Designing a nanobody against an Aspergillus inhibitor I9 domain

Our target is an inhibitor I9 domain-containing protein from Aspergillus subgenus Circumdati, and the sequence we use may be just one domain of it. The site is a set of strands and their neighbouring loops, where nonpolar and aromatic side chains lie among polar and acidic ones.

The target sequence is: MPVIVYVADREMFRDDDSIFHEILASHGIQKGDYEVELYATFPMLIFDELSDDVISELETIEVVQIERVD

The binder, a nanobody of 125 residues, starts as: QVQLVESGGGSVQAGGSLRLSCAASGQTSNIAVMGWFRQAPGKEREGVAALFVRSGATYYADSVKGRFTVSLDNAKNTVYLQMNSLKPEDTALYYCAALAVSRGSSSSVVIQNYWGQGTQVTVSA

Computed backbone of the complex, before any changes:
């Protein structure tokens, strides 16, 4: 099931050392494992699938919104 | 197809307020995010505010936090931008935007961006 992750803070997405990227890396997710689209300046990451564990960790970040695509 | 129509722009003195409206019509059920963007002459278009339709979550550019409020009236499919404590640097053409997300065939995601024509906001010193 596809999952869309919105990051409503450009600096959090651009900073390779941010908690956002630390969470992805801790689950083996690298650049190239997802497509990136920009809603103007707000990045949107598109995953073919994303585990509930990763989703739960990312949702602890205030500027992150996650939608499953039914 | 989604059509977006902005209104509420105009001229105001610094410190004043304006309320922009953006009415969405057409096939609006797949809209996931509605937002406001602006572009001043000679500058890049920048995001101002975004509202996630399902969760109600809102996000703002640092330059407008505490002064601008985005809200949605679901019954009217209309998003608003309340702009308070306006400054001359807020002068810009303001655009409403909508992001629609749906499932295509198989596991694909279909993403469609819709833009209004813009409404001018001018803030004089």
């Amino acid at each position: 099931m596809p999952v869309i992750v919105y990051v409503a803070d450009r600096e959090m997405f651009r900073d390779d050392d941010s908690i956002f990227h630390e969470i992805l890396a801790s689950h083996g997710i690298q650049k190239g494992d997802y497509e990136v689209e920009l809603y103007a300046t707000f990045p949107m990451l598109i995953f073919d699938e994303l585990s509930d564990d990763v989703i739960s960790e990312l949702e602890t970040i205030e500027v992150v919104q996650i939608e499953r695509v039914d | 197809q989604v059509q977006l129509v902005e209104s509420g722009g105009g001229s105001v003195q610094a410190g004043g307020s304006l309320r922009l409206s953006c009415a969405a019509s057409g096939q609006t059920s797949n809209i996931a995010v509605m937002g406001w963007f602006r572009q001043a002459p000679g500058k890049e278009r920048e995001g101002v505010a975004a509202l996630f339709v399902r969760s109600g979550a809102t996000y703002y550019a640092d330059s407008v936090k505490g002064r601008f409020t985005v809200s949605l009236d679901n019954a009217k499919n209309t998003v608003y931008l309340q702009m308070n404590s306006l400054k001359p640097e807020d002068t810009a053409l303001y655009y409403c935007a909508a992001l629609a997300v749906s499932r295509g065939s198989s596991s694909s995601v279909v993403i469609q961006n819709y833009w209004g024509q813009g409404t001018q906001v001018t803030v004089s010193a």

Numbering runs sequentially along each chain, with no antibody scheme. Nothing here is measured in a lab: both the structures and the effect of each edit are computed predictions.

At the outset, the binder's CDR2 loop lies against target Tyr6, Ala8, Val63 and Gln65. CDR3 spans target Pro2, Ile4, Met44, Ile46 and Val69, while CDR1 and the framework meet target Tyr39. Edits always refer to the binder, and each candidate is built on, and compared with, the best design so far, the current lead.

We begin with Ala50Trp + Phe52Tyr + Ser108Thr. Given these edits, the model would expect greatly improved binding. In CDR2, Ala50 only grazes target Phe42, whereas tryptophan covers Ala8, Phe42 and Pro43. Tyr52 keeps the phenylalanine's contacts with target Tyr6 and Gln65, and position 108 in CDR3 has no lasting contact either way. The pose shifts, bringing binder Val33, Phe37 and Ala97 onto target Phe42. We cannot yet divide the credit, and all three edits enter the current lead.

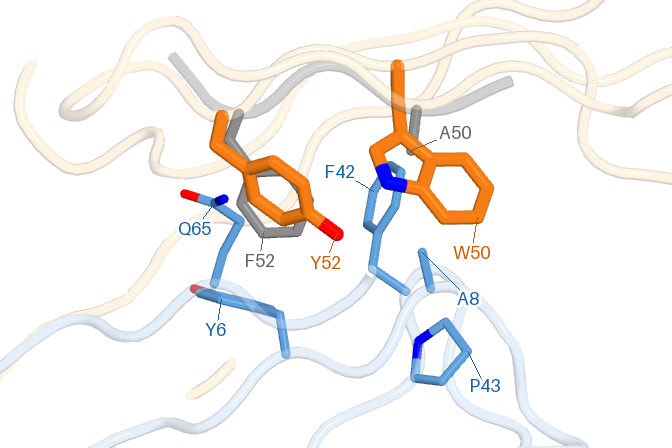
Phe52Tyr and Ala50Trp near target Tyr6, Ala8, Phe42, Pro43 and Gln65, with old side chains gray, new ones orange and target residues blue. The close-ups each come from a single predicted structure, whose polar contacts are dashed; the discussion ignores those that don't recur across predictions.

Next is Ala98Arg + Leu99Pro + Arg103Pro, all in CDR3. According to the structural model, this sharply decreases binding. In the current lead, Leu99 rests on target Tyr6, Phe42 and Met44, and Arg103 lies along Pro2, Val69 and Asp70, hydrogen bonding to the Val69 backbone. The candidate has no reliable pose, so we can only suspect that two prolines distort the loop.

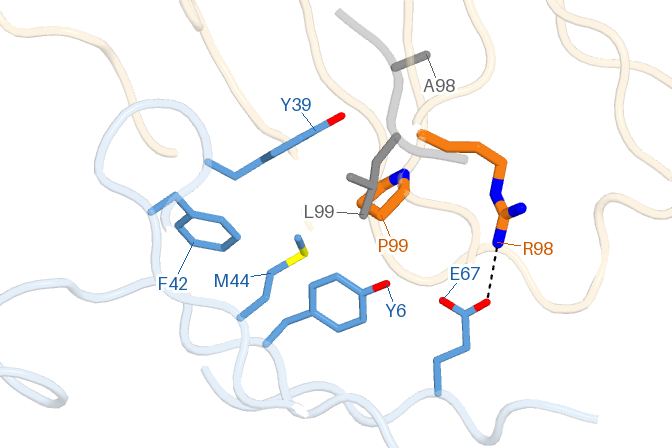
Leu99Pro and Ala98Arg, with target Tyr6, Tyr39, Phe42, Met44 and Glu67.

Once Tyr52Phe + Arg103Pro + Ser107Gly is considered, binding is expected to fall far below the current lead. The nanobody sits differently, with Phe52 leaving target Gln65 for Met44 and Glu67 while still touching Tyr6. Pro103 retains only target Pro2, and position 107 in CDR3 stays peripheral. Either of the first two edits could plausibly be costly.

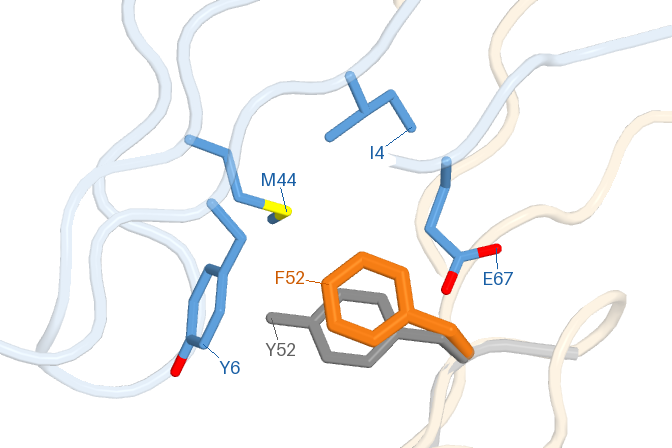
Tyr52Phe near target Ile4, Tyr6, Met44 and Glu67, with the old binder laid onto the new pose.

Given Val109Ala alone, in CDR3, the model would expect diminished binding. Valine lies against target Pro2 and Ile46, which alanine can only brush. Binder Val33 and Phe37 also come off target Phe42. In this setting, the larger side chain probably helps seat the loop on a nonpolar patch.

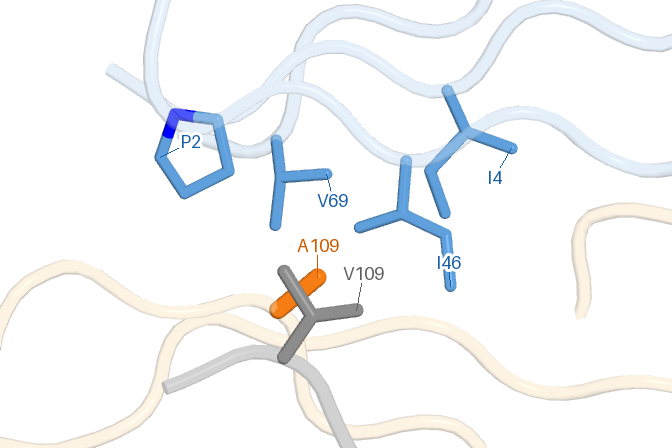
Val109Ala beside target Pro2, Ile4, Ile46 and Val69.

According to the structural model, Ala57Asn + Ala97Val + Arg103Leu leaves binding essentially unaffected. In CDR2, Asn57 turns a packing contact with target Gln65 into a hydrogen bond. In CDR3, Val97 loses target Phe42, and Leu103 covers the same Pro2, Val69 and Asp70 as arginine, without the backbone hydrogen bond. Arginine's charge therefore seems dispensable, although gains and losses may cancel. The current lead stays.

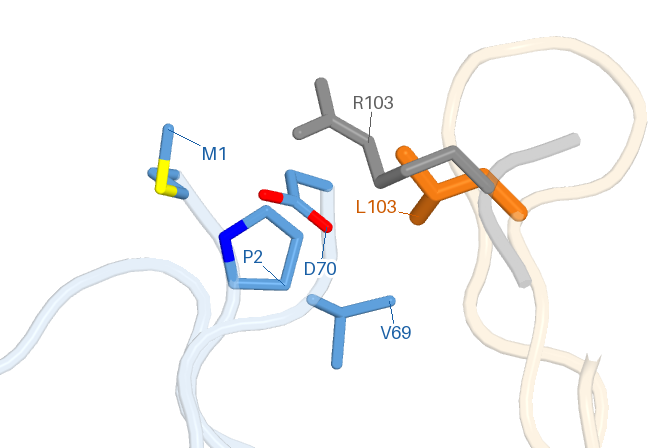
Arg103Leu beside target Met1, Pro2, Val69 and Asp70.

With Val33Met + Tyr59Leu + Ile111Thr, binding is expected to decrease steeply. Met33 in CDR1 keeps target Tyr6 but trades Phe42 for Tyr39 as the pose shifts. Leu59 in CDR2 hardly reaches target Ala8, where the tyrosine rested. Thr111 in CDR3 gains a hydrogen bond to target Glu37 but gives up Met44 and Ile46. The new bond apparently cannot pay for so much lost packing.

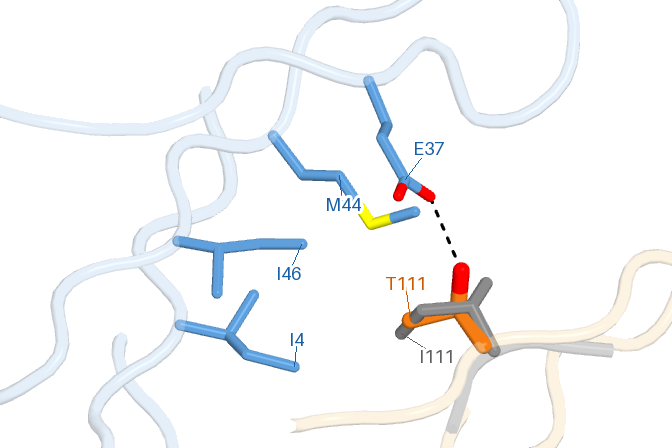
Ile111Thr with target Ile4, Glu37, Met44 and Ile46.

Given Ala32Ser + Ala57Pro + Ser107Gly, the model would expect much weaker binding. Ser32 in CDR1 turns a glancing contact with target Glu67 into a hydrogen bond, Pro57 still meets Gln65, and Gly107 remains marginal. Yet binder Ala97 and Leu99 both lose target Phe42. Proline and glycine may alter how the loops sit, but no single edit can be blamed.

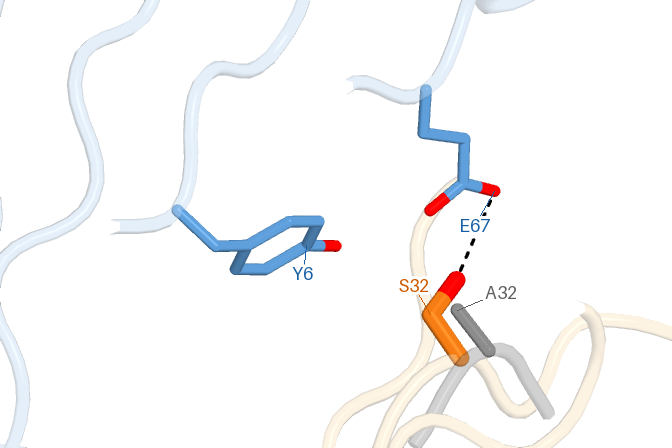
Ala32Ser beside target Tyr6 and Glu67.

According to the structural model, Ala57Thr on its own decreases binding. Both side chains touch target Gln65, and the one contact lost is between binder Trp50 and target Pro43. Threonine's branched shape may fit CDR2 less comfortably, but the contacts explain little here.

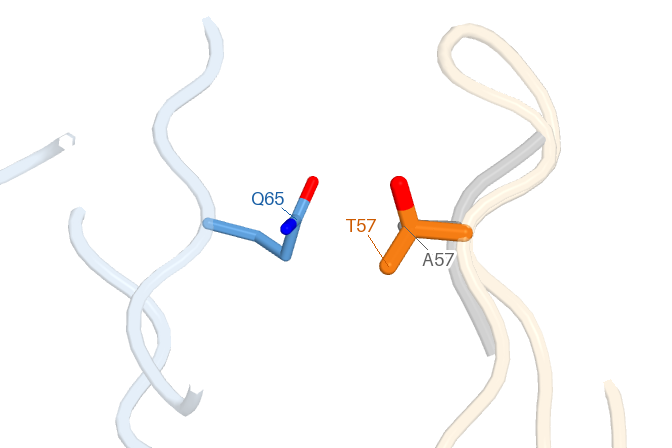
Ala57Thr next to target Gln65.

Now take Tyr52Phe by itself, where binding is expected to drop far below the current lead. Removing just a hydroxyl moves the ring from target Gln65 toward Met44 and Glu67, though Tyr6 is retained. The pose shifts, and binder Val33 leaves target Tyr6 and Phe42 for Tyr39 and Met44. No hydrogen bond is evident for Tyr52, so my inference is that its polar tip favors a ring placement that keeps the wider interface in register.

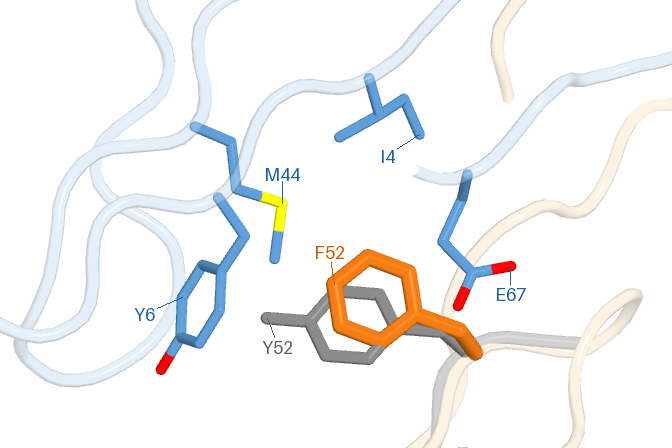
Tyr52Phe among target Ile4, Tyr6, Met44 and Glu67, with the old binder superimposed on the new pose.

Given Val33Ile + Tyr52Asp + Asn113His, the model would expect severely diminished binding. It finds no convincing pose, so we have only the old contacts: Val33 on target Tyr6 and Phe42, Tyr52 on Tyr6 and Gln65, and CDR3's Asn113 hydrogen bonded to Thr41. Replacing an aromatic ring with a negative charge, against an acidic target, is a likely contributor.

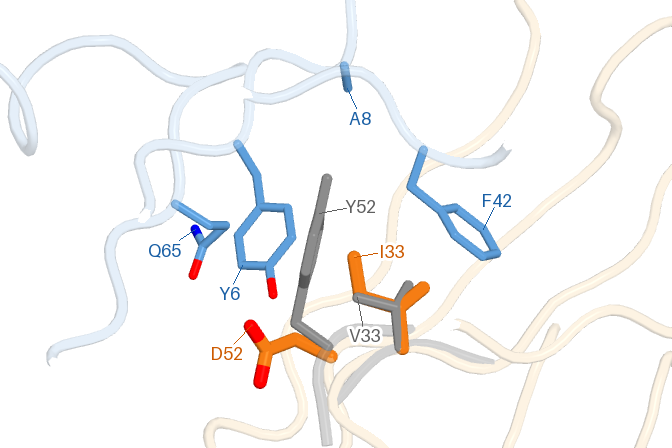
Tyr52Asp and Val33Ile laid onto the earlier design's pose, with target Tyr6, Ala8, Phe42 and Gln65.

According to the structural model, Ala32Leu + Gly35Asp + Ser102Asp greatly decreases binding. Leu32 adds bulk without firm contact, and Asp102 in CDR3 loses serine's light touch on target Val69. Gly35 in CDR1 sits near target Phe42, and with aspartate there, in a shifted pose, binder Val33 and Phe37 lose that ring. A carboxylate may be unwelcome beside this nonpolar cluster.

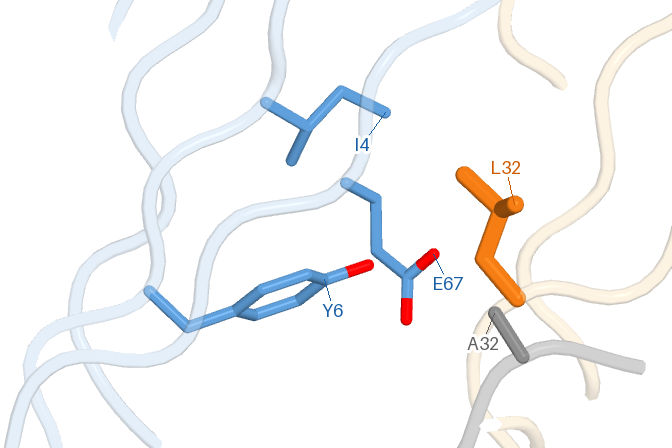
Ala32Leu near target Ile4, Tyr6 and Glu67.

Once Arg103Leu + Val109Ala + Ile111Tyr is considered, binding is expected to increase over the current lead. Leu103 holds target Pro2 and Val69, and Ala109 keeps Pro2 while releasing Ile46. Tyr111 preserves isoleucine's packing on target Met44 and Ile46 and adds a hydrogen bond to Glu35. Tyrosine suits such a boundary, with a ring for the nonpolar residues and a hydroxyl for the acid. All three edits go forward, including Val109Ala, which was unfavorable alone.

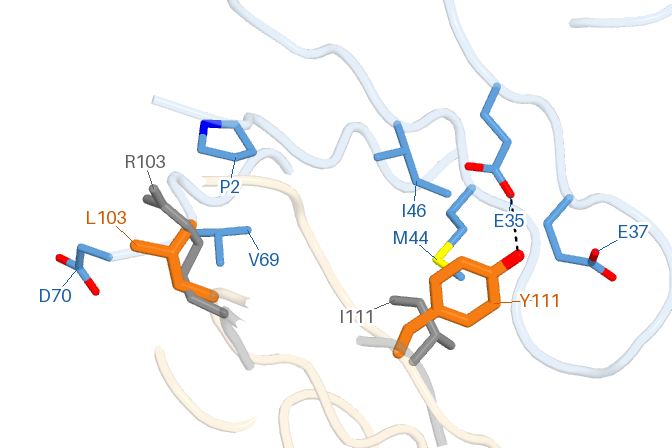
Arg103Leu and Ile111Tyr, with target Pro2, Glu35, Glu37, Met44, Ile46, Val69 and Asp70.

Given the reversal Tyr111Ile, the model would expect far weaker binding. Isoleucine still covers target Met44 and Ile46, but the hydrogen bond to Glu35 disappears, as does the packing of binder Asn113 on target Thr41. This isolates Tyr111 as important to the current lead, probably because it supplies packing and a hydrogen bond together.

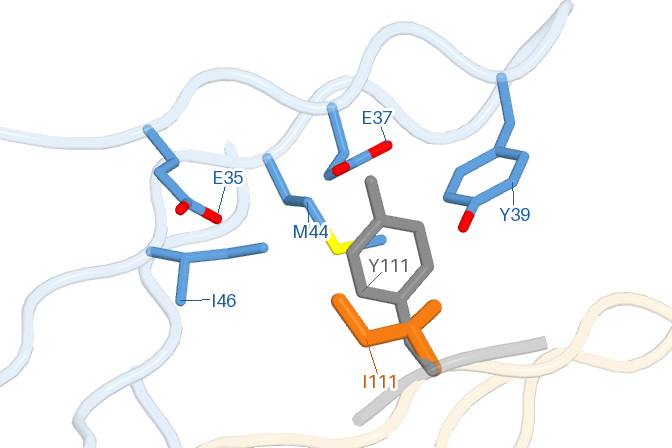
Tyr111Ile with target Glu35, Glu37, Tyr39, Met44 and Ile46.

According to the structural model, another reversal, Trp50Ala, increases binding. Alanine gives up target Ala8 and Pro43 but still meets Phe42, and binder Tyr59 gains target Val63. Perhaps the tryptophan crowds its neighbours, so that CDR2 settles better without it. This also suggests that our first gain owed more to Tyr52 than to Trp50. Ala50 returns to the current lead.

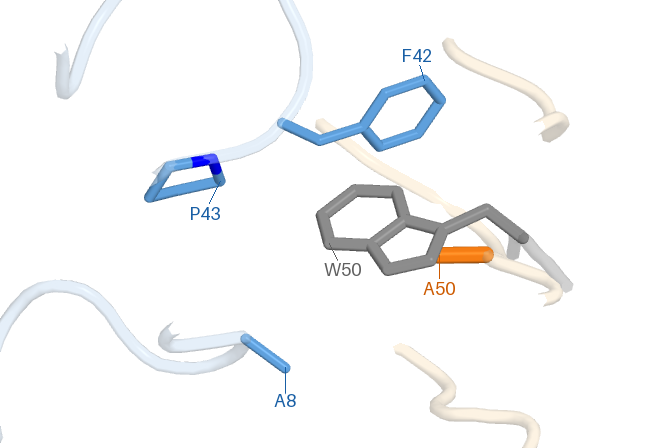
Trp50Ala beside target Ala8, Phe42 and Pro43.

With Tyr52Trp + Tyr59Arg + Leu103Val, binding is expected to decrease sharply. Trp52 adds target Phe42 and Glu67 to its contacts, and Arg59 swaps Val63 for Phe42. Meanwhile binder Val33, Phe37 and Ala97 all lose Phe42, as though the newcomers displace them. The shorter Val103 also loses target Pro2 and only skims Val69 and Asp70.

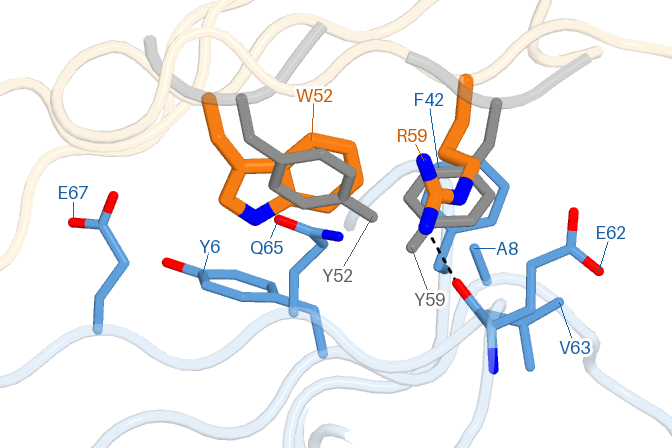
Tyr59Arg and Tyr52Trp, with target Tyr6, Ala8, Phe42, Glu62, Val63, Gln65 and Glu67.

Given Tyr59Glu + Thr108Arg + Ala109Leu, the model would expect greatly diminished binding. In the current lead, Tyr59 covers target Ala8 and Val63, while Thr108 grazes Pro2 and Ala109 rests on it. No dependable pose emerges for the candidate. Glutamate near target Glu62 could be repelled, and the larger CDR3 residues could crowd Pro2, but both ideas are conjecture.

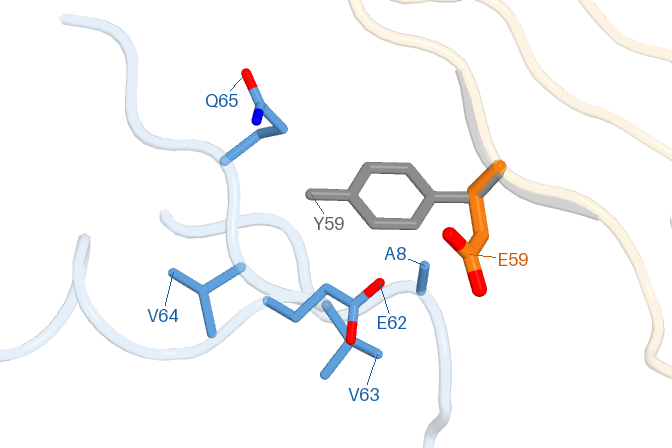
Tyr59Glu laid onto the earlier design's pose, near target Ala8, Glu62, Val63, Val64 and Gln65.

According to the structural model, Tyr52Phe + Ser55Asn + Ser102Asn strongly decreases binding. Asn55 in CDR2 preserves serine's hydrogen bond to target Gln65, and Asn102 stays marginal. Phe52 keeps target Tyr6 and Gln65 and adds Phe42, but binder Val33 and Phe37 lose that ring, and binder Arg54 loses its hydrogen bond to the backbone of target Arg68. This fits the earlier cost of removing the Tyr52 hydroxyl, though the asparagines may contribute.

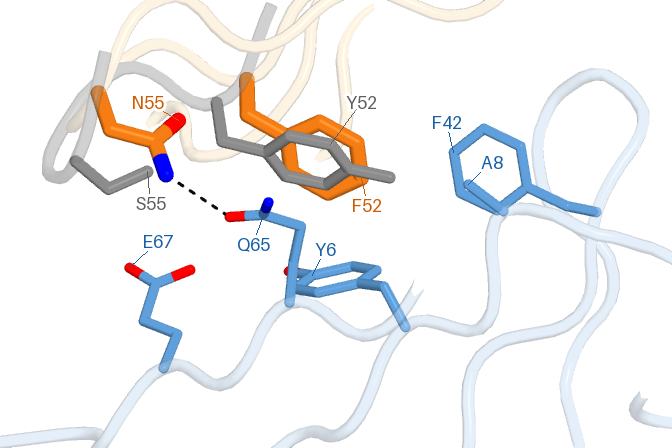
Tyr52Phe and Ser55Asn, with target Tyr6, Ala8, Phe42, Gln65 and Glu67.

The best design overall is therefore the Trp50Ala candidate, which differs from the start by Phe52Tyr + Arg103Leu + Ser108Thr + Val109Ala + Ile111Tyr. It is predicted to bind far better than the start, with a confidently modelled interface.

Its sequence is: QVQLVESGGGSVQAGGSLRLSCAASGQTSNIAVMGWFRQAPGKEREGVAALYVRSGATYYADSVKGRFTVSLDNAKNTVYLQMNSLKPEDTALYYCAALAVSLGSSSTAVYQNYWGQGTQVTVSA

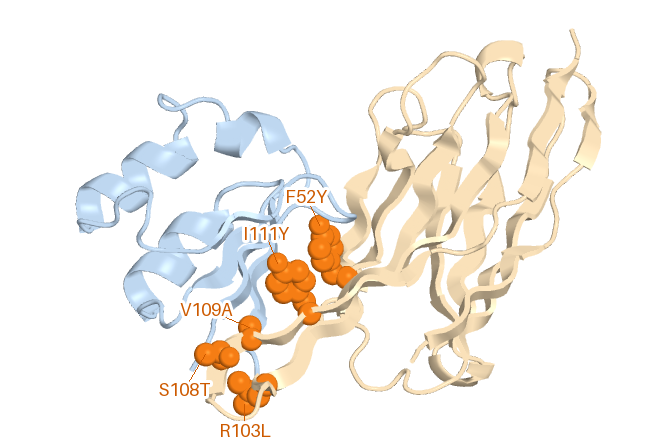
The final complex, with the target pale blue, the binder pale orange and side chains that differ from the start as orange spheres.

So what does this target want? Most clearly, the predictions favor two binder tyrosines: Tyr52 against target Tyr6 and Gln65, and Tyr111 lying over target Met44 and Ile46 while hydrogen bonding to Glu35. Around target Phe42, they favor a nonpolar cluster of binder Val33, Phe37, Ala50, Ala97 and Leu99, with position 50 kept small.

The favored design also covers target Ala8 and Val63 with Tyr59, Ile4 and Val69 with Val101, and Pro2 with Leu103 and Ala109. Position 103 seems to need reach more than charge. Polar binder residues complete the rim: Arg54 forms a salt bridge with target Asp70, Ser55 hydrogen bonds to Gln65, and Asn113 to Thr41.

The predictions disfavor phenylalanine at 52, isoleucine in place of Tyr111, tryptophan at 50 and threonine at 57. Less certainly, since these come only in combinations, they argue against loop prolines, added acidic residues and replacing Tyr59. A new contact, finally, tends not to help when it comes with the loss of the packing around target Phe42.